# Side-chain swaps in a minibinder against a cupin domain

The target is a cupin domain-containing protein from Sphingomonadales.

Target sequence: MTIVCFGSLDPAGVDAGPASDRIVSGDPRATLWVYHESEDGRFSAGVWQCTPGRWRIACEEQEYCHILSGSGAVISSDGRRFSITAGDQFVVPSGFVGEWEVVETMKKNWVVMLP

Starting binder: SRKEAVRILERLFERLVEALEEELGGEEYREAYREMRRAFQALVVQVYRGQRPISVYLRQLERVFRRIVEEARRRR

Predicted starting complex, target first:
């Protein structure tokens, strides 16, 4: 068994963009790469990239995010805006309802725990 | 529910990797399986994020499978 380096694998990316009925503004286009998953599939880690836009989210997963580049915000359902930019690290807890906004094309490392 | 959607996606994954094993052997199959597994898990994450109907993810998984088989046939 060895460690998994994100730069050492070339995994298939998938379309991760929101459906049009969730988009608030822009034309966000996203790709998700998984570099690692646990044996039971509940823990996974990878990379995500998205072009500018704003869309509604309702998260069942718990997610740690580390923003590598770009800028934007997470907006809670009560309207509170949390600006995010390169270097920021945060957790989106399970059950979060709100919006994700990308202002400048954003790339992040992420870790997810599925329910 | 999203768990039910994941089970549907998983059933498709299982059928596709069975077909992949019939088409490929040995190390070629193992490499292709790893690629299919990564795509499948990425789509599972997307199901829990709830961004698109399940049919979008089913079609995407099928597309990955077809690319793998086509590439393998070119290499033979």
């Amino acid at each position: 068994m060895t460690i998994v380096c994100f730069g050492s694998l070339d995994p298939a990316g998938v379309d991760a963009g929101p459906a049009s009925d969730r988009i608030v503004s822009g034309d966000p286009r996203a790709t998700l790469w998984v570099y690692h998953e646990s044996e039971d599939g509940r823990f996974s880690a990878g990379v995500w990239q998205c072009t500018p836009g704003r869309w509604r989210i309702a998260c069942e997963e718990q997610e740690y995010c580390h923003i590598l580049s770009g800028s934007g915000a997470v907006i809670s359902s009560d309207g509170r805006r949390f600006s995010i930019t390169a270097g920021d690290q945060f957790v989106v807890p399970s059950g979060f309802v709100g919006e994700w906004e990308v202002v400048e094309t954003m790339k992040k490392n992420w870790v997810v725990m599925l329910p | 529910s999203r768990k039910e959607a994941v089970r549907i996606l998983e059933r498709l994954f299982e059928r596709l990797v069975e077909a992949l094993e019939e088409e490929l052997g040995g190390e070629e199959y193992r490499e292709a399986y790893r690629e299919m597994r990564r795509a499948f898990q990425a789509l599972v994450v997307q199901v829990y994020r709830g961004q698109r109907p399940i049919s979008v993810y089913l079609r995407q998984l099928e597309r990955v499978f077809r690319r793998i088989v086509e590439e393998a046939r070119r290499r033979r």

All structures and binding changes here are computed predictions, unconfirmed by measurement.

## Trial 1: Q41→R

Relative to the starting design, Q41→R makes a poorer predicted binder. Q41, in the binder's second helix, lies against target V34 and E37 and hydrogen-bonds to the backbone of target G41. Arginine may be too long for this arrangement, though the variant has no reliable pose to check. Q41 stays.

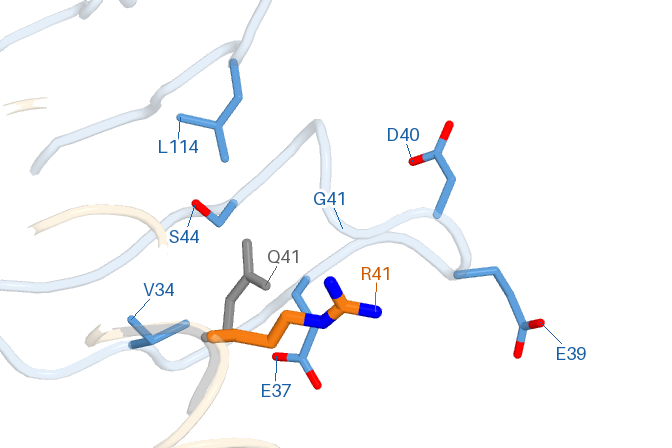
Binder Q41→R near target V34, E37 and G41, with the old side chain gray, the new one orange and target residues blue. Each close-up shows one of several predicted models, with close polar atoms joined by dashes; the text counts only contacts that most of the models share.

## Trial 2: A42→M

Under A42→M, predicted affinity falls steeply. This helix 2 alanine rests on target V14 and V34, and with methionine the binder's placement becomes uncertain. The helix probably sits too close for a long side chain, so A42 stays.

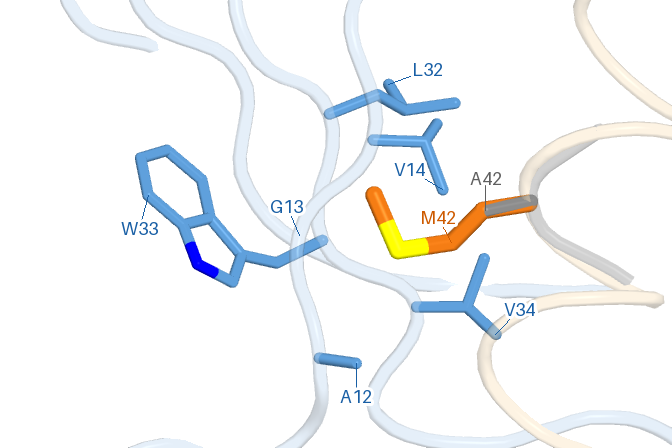
Binder A42→M, overlaid on the earlier pose, near target V14, L32 and V34.

## Trial 3: R38→Y

According to the prediction, R38→Y leaves the binder about as good at holding the target. In helix 2, arginine lies against target L9 and P11, while tyrosine keeps only P11. The charge appears dispensable, but the swap is not kept.

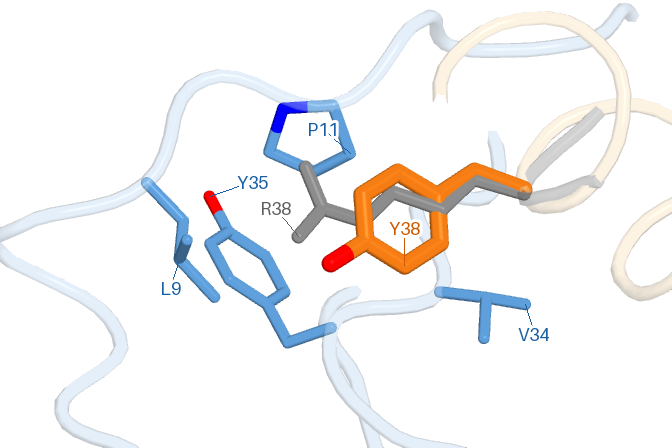
Binder R38→Y near target L9 and P11.

## Trial 4: E35→Q

The predicted consequence of E35→Q is stronger binding. The helix 2 glutamate touches target A12, whereas glutamine has no lasting contact. Elsewhere, binder R52 gains a hydrogen bond to the backbone of target P18. Removing a negative charge near target D10 may help. This becomes the best design so far.

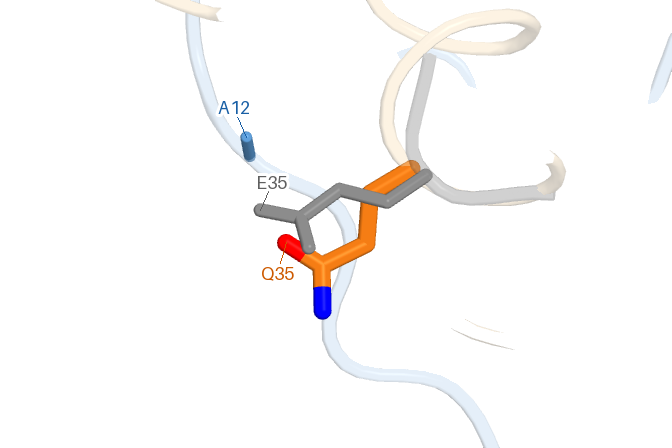
Binder E35→Q near target A12.

## Trial 5: A39→S

Computed binding for A39→S seems level with the best design so far. Alanine, in helix 2, grazes target V14, and serine grazes both A12 and V14. Binder R52 loses its bond to target P18. The added hydroxyl finds no evident partner, and A39 stays.

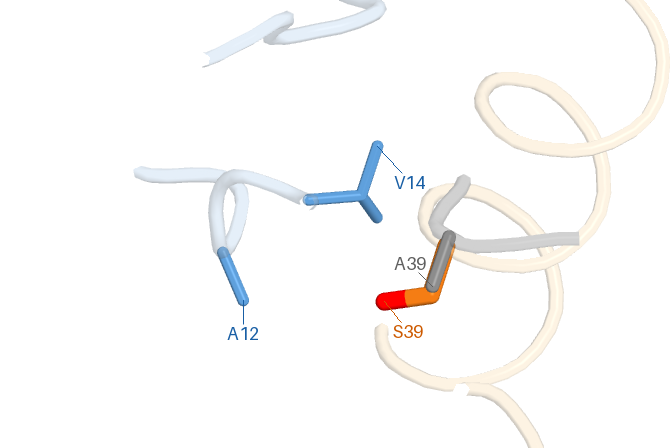
Binder A39→S near target A12 and V14.

## Trial 6: V47→I

Relative to the best design so far, V47→I makes a better predicted binder. Neither side chain at this helix 2 position keeps contact with the target, so the contacts do not explain the gain. I47 is carried forward.

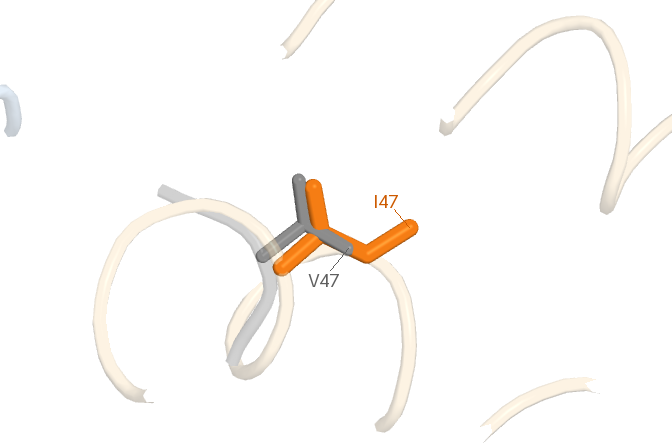
Binder V47→I, with no target residue near enough to draw.

## Trial 7: L43→A

Under L43→A, modelled affinity moves downward. The helix 2 leucine covers target V14, which alanine cannot reach. Binder R38, A42 and Q60 also lose packing, while R2 and Y48 gain hydrogen bonds to the target's backbone. The lost nonpolar contact probably outweighs these gains, and L43 stays.

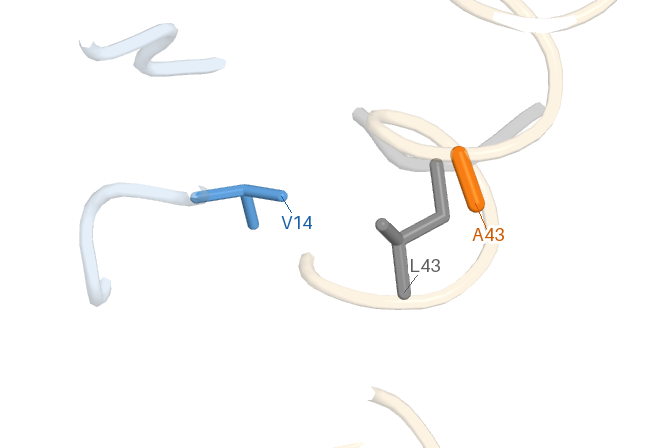
Binder L43→A near target V14.

## Trial 8: R52→K

According to the prediction, R52→K makes the binder no better or worse at holding the target. From the loop after helix 2, both residues form a salt bridge with target D15, bond to the G17 backbone and touch A19. Lysine lacks arginine's bond to target P18, apparently at little cost. The swap is not kept.

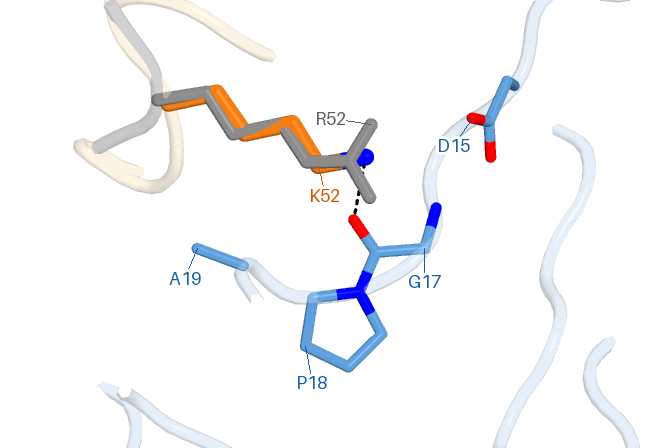
Binder R52→K near target D15, G17, P18 and A19.

## Trial 9: L43→K

The predicted consequence of L43→K is much weaker binding. Lysine puts a charge where leucine meets target V14, and no dependable pose emerges. Together with the alanine result, this suggests a need for both reach and nonpolar character. L43 stays.

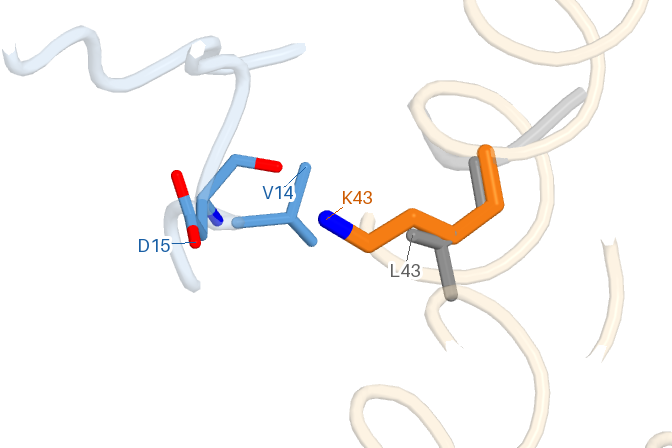
Binder L43→K, overlaid on the earlier pose, near target V14 and D15.

## Trial 10: A42→V

Predicted binding for A42→V seems far weaker than for the best design so far. As with methionine, the binder has no settled position. Even a small branched side chain appears too large for alanine's place against target V14 and V34. A42 stays.

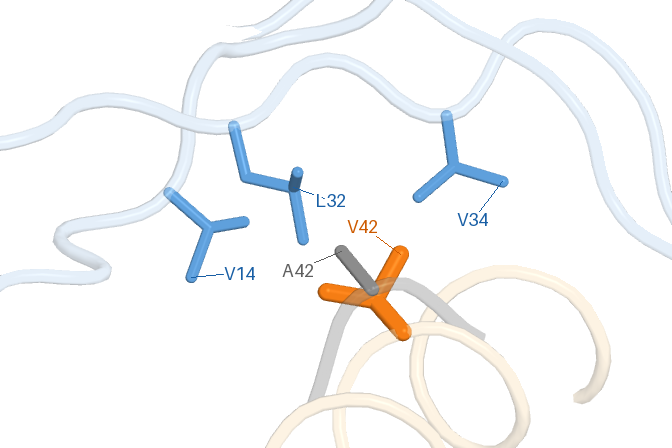
Binder A42→V near target V14, L32 and V34.

## Trial 11: R2→W

Relative to the best design so far, R2→W makes a much poorer predicted binder. Arginine, in helix 1, lies against target E60 and forms a salt bridge with it. Tryptophan touches target P115 instead, which seems a poor substitute for the charge pair. R2 stays.

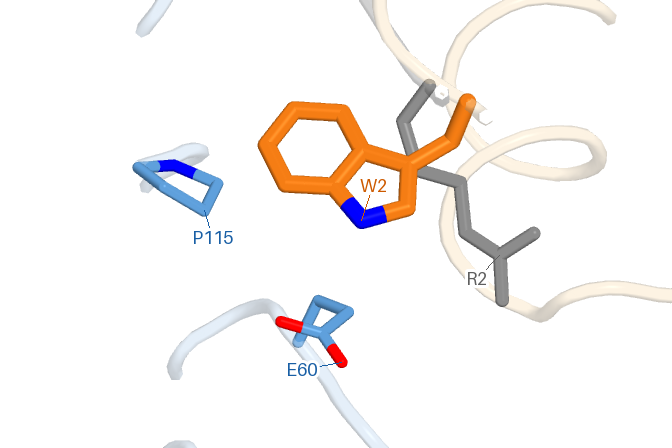
Binder R2→W near target E60 and P115.

## Trial 12: V45→I

Under V45→I, predicted affinity moves upward. This helix 2 position keeps target L32 and now also reaches W110, so the extra carbon probably fills nonpolar space over the target's strands. Binder R49 gains a backbone hydrogen bond to target R22, while binder R37 loses packing against target E37. I45 joins the best design so far.

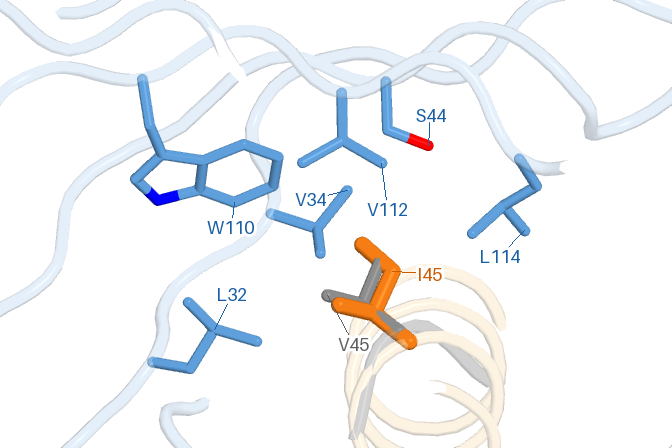
Binder V45→I near target L32, W110 and L114.

## Trial 13: Q46→H

According to the prediction, Q46→H makes the binder far worse at holding the target. The helix 2 glutamine bonds to the backbone of target A16 and packs against A16 and L32. Histidine still touches A16, but bonds to the D15 backbone and loses L32. Binder R49 also lets go of target R22. A rigid ring may fit poorly between the target's loop and strand, and Q46 stays.

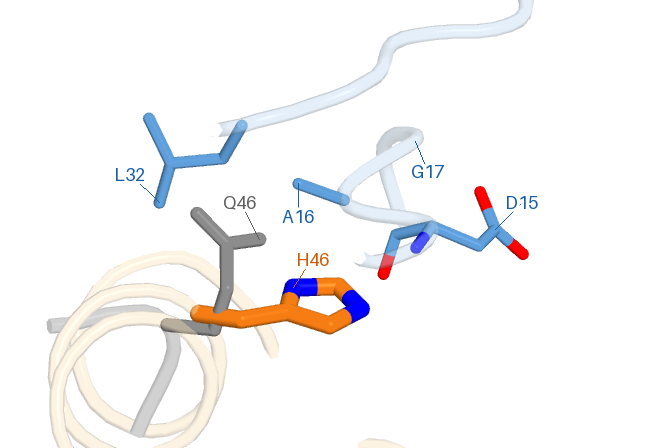
Binder Q46→H near target D15, A16 and L32.

## Trial 14: R2→K, R49→N, R52→S, Q60→W

The predicted consequence of R2→K, R49→N, R52→S and Q60→W together is weaker binding. Binder K2 keeps the salt bridge to target E60. In helix 2, N49 trades salt bridges with target E61 and E63 for hydrogen bonds to A58 and E61. Binder S52 gives up target D15 and G17, and W60, in helix 3, touches target D15 without glutamine's backbone bond.

Binder R38, Q41 and L43 lose packing too. Lost charge pairing is a plausible cause, but no single swap can be blamed. None is kept.

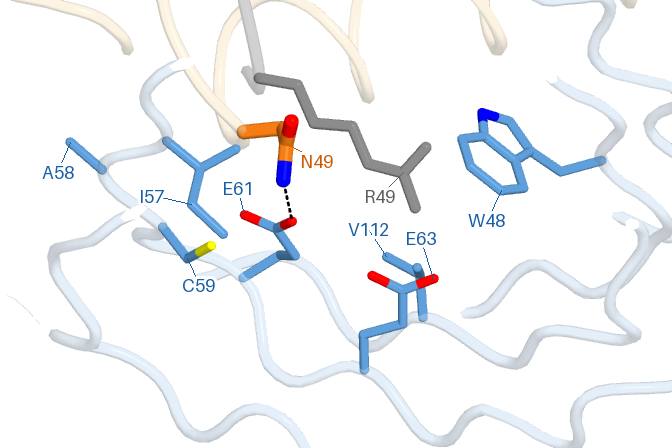
Binder R49→N near target A58, E61 and E63.

## Trial 15: R52→Q

Computed binding for R52→Q seems level with the best design so far. Glutamine keeps target G17 and A19 but forms no salt bridge with D15. Backbone hydrogen bonds appear elsewhere as contacts with target R22 disappear. The D15 bridge looks optional, and R52 stays.

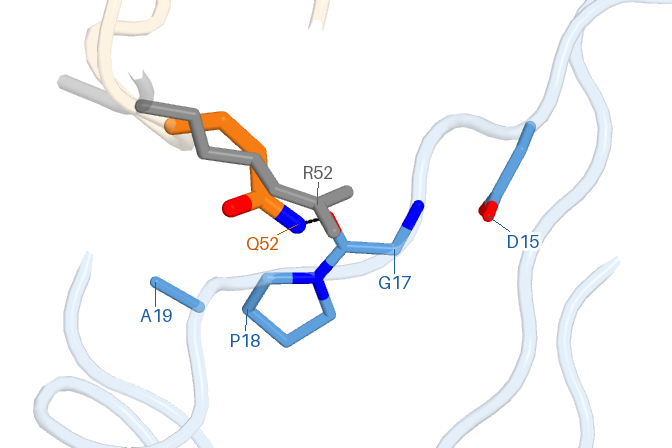
Binder R52→Q near target D15, G17 and A19.

## Trial 16: R52→K

Relative to the best design so far, R52→K makes a better predicted binder. Lysine keeps the contacts with target D15, G17 and A19, and binder Q46 loses its bond to target A16, so the contacts offer no explanation. The same swap was neutral before I45 arrived, so its value may depend on the rest of the design. K52 is carried forward.

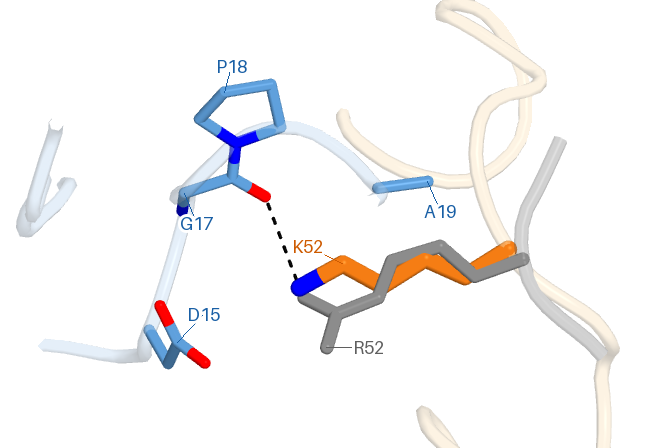
Binder R52→K near target D15, G17 and A19.

## Trial 17: R37→H, Q46→R, Y48→I, K52→H

Under R37→H, Q46→R, Y48→I and K52→H together, predicted affinity drops sharply. Beforehand, binder R37 pairs with target E37, binder Q46 touches target A16, and binder Y48 rests on target L114 and P115, all from helix 2. Binder K52 holds target D15, G17 and A19. The variant cannot be placed reliably, and the loss cannot be assigned to one swap. All are dropped.

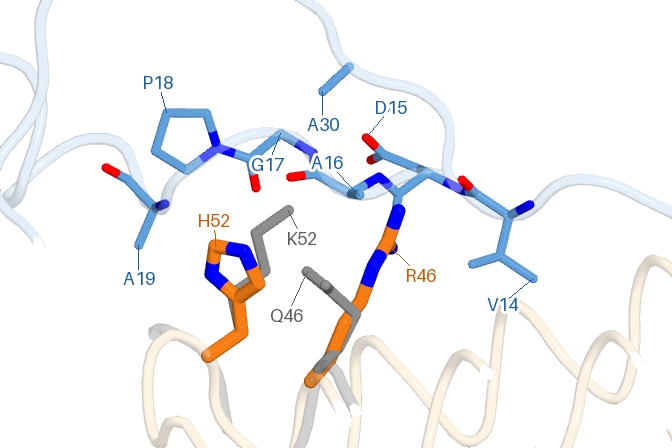
Binder Q46→R and K52→H, overlaid on the earlier pose, near target D15, A16, G17 and A19.

## Trial 18: V64→I

According to the prediction, V64→I leaves the binder's hold on the target about the same. Valine, in helix 3, brushes target A12, and isoleucine also brushes G13 and V14. These contacts seem too light to matter, and V64 stays.

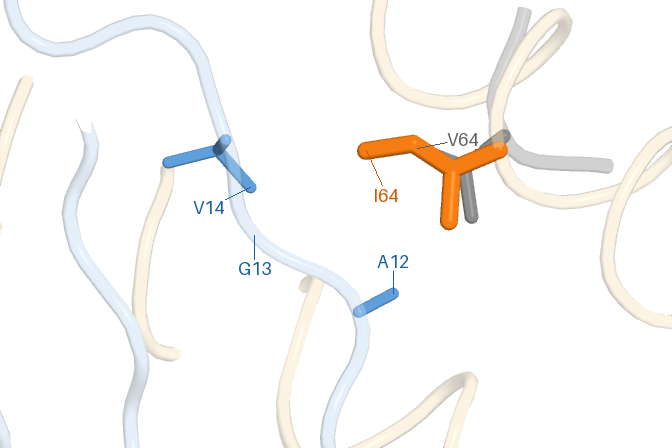
Binder V64→I near target A12, G13 and V14.

## Trial 19: Q35→R, R38→M, Y48→F, G50→D

The predicted consequence of Q35→R, R38→M, Y48→F and G50→D together is stronger binding. Binder R35 bonds to the backbone of target D10, which glutamine only grazed. Binder M38 keeps target V34 and trades L9 and P11 for H36, while F48 retains tyrosine's packing against target L114 and P115. In the binder's loop, D50 replaces glycine's backbone bond to target R22 with a salt bridge, packs against P18 and A19, and bonds to the A19 backbone.

Elsewhere, binder I45 reaches target L114, Q46 regains its A16 bond and L32 contact, and K52 loses its D15 bridge. Better charge matching and packing may both contribute, but no swap is isolated. All four are kept.

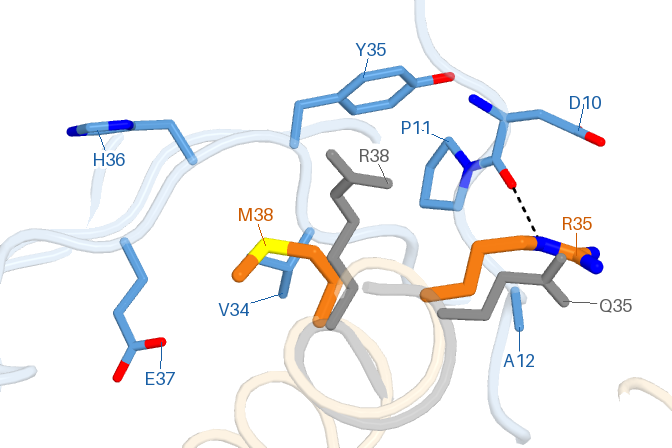
Binder R38→M and Q35→R near target D10, P11, V34 and H36.

## The resulting design

The best design overall carries E35→R (by way of Q), R38→M, V45→I, V47→I, Y48→F, G50→D and R52→K. It is predicted to bind far better than the start, with a confidently modelled interface.

Final binder: SRKEAVRILERLFERLVEALEEELGGEEYREAYRRMRMAFQALVIQIFRDQKPISVYLRQLERVFRRIVEEARRRR

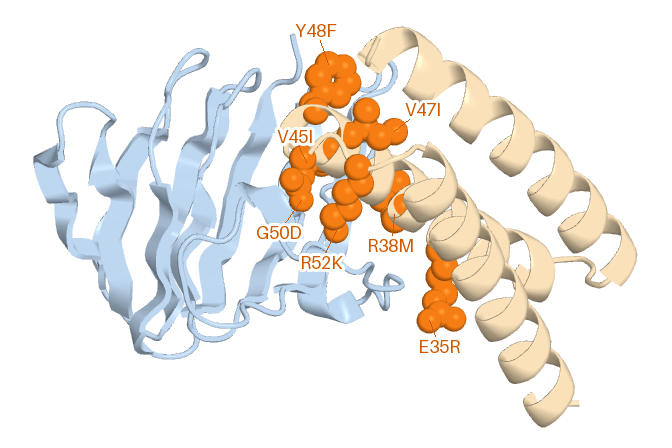
The final complex, with the target pale blue, the binder pale orange and side chains that differ from the start as orange spheres.

## What this target wants from a binder

The predictions favor a close nonpolar fit along binder helix 2: alanine at 42 and leucine at 43 against target V14, and isoleucine at 45 against target L32, W110 and L114. They also favor glutamine at binder 41 and 46, where it can both pack and bond to the target's backbone. Binder 48 is aromatic in every improved design, resting on target L114 and P115.

Around this core, the favored design matches charges: binder R2 with target E60, R37 with target E37, R49 with target E61 and E63, and D50 with target R22. Only position 2 among these is tested alone, and R35, M38, F48 and D50 are supported only as a group. Binder 52 accepts arginine, lysine or glutamine, with lysine preferred in one setting. I47 is favored for reasons the contacts do not show.

The predictions argue against enlarging binder 42, shortening or charging 43, and placing arginine at 41, histidine at 46, tryptophan at 2 or glutamate at 35.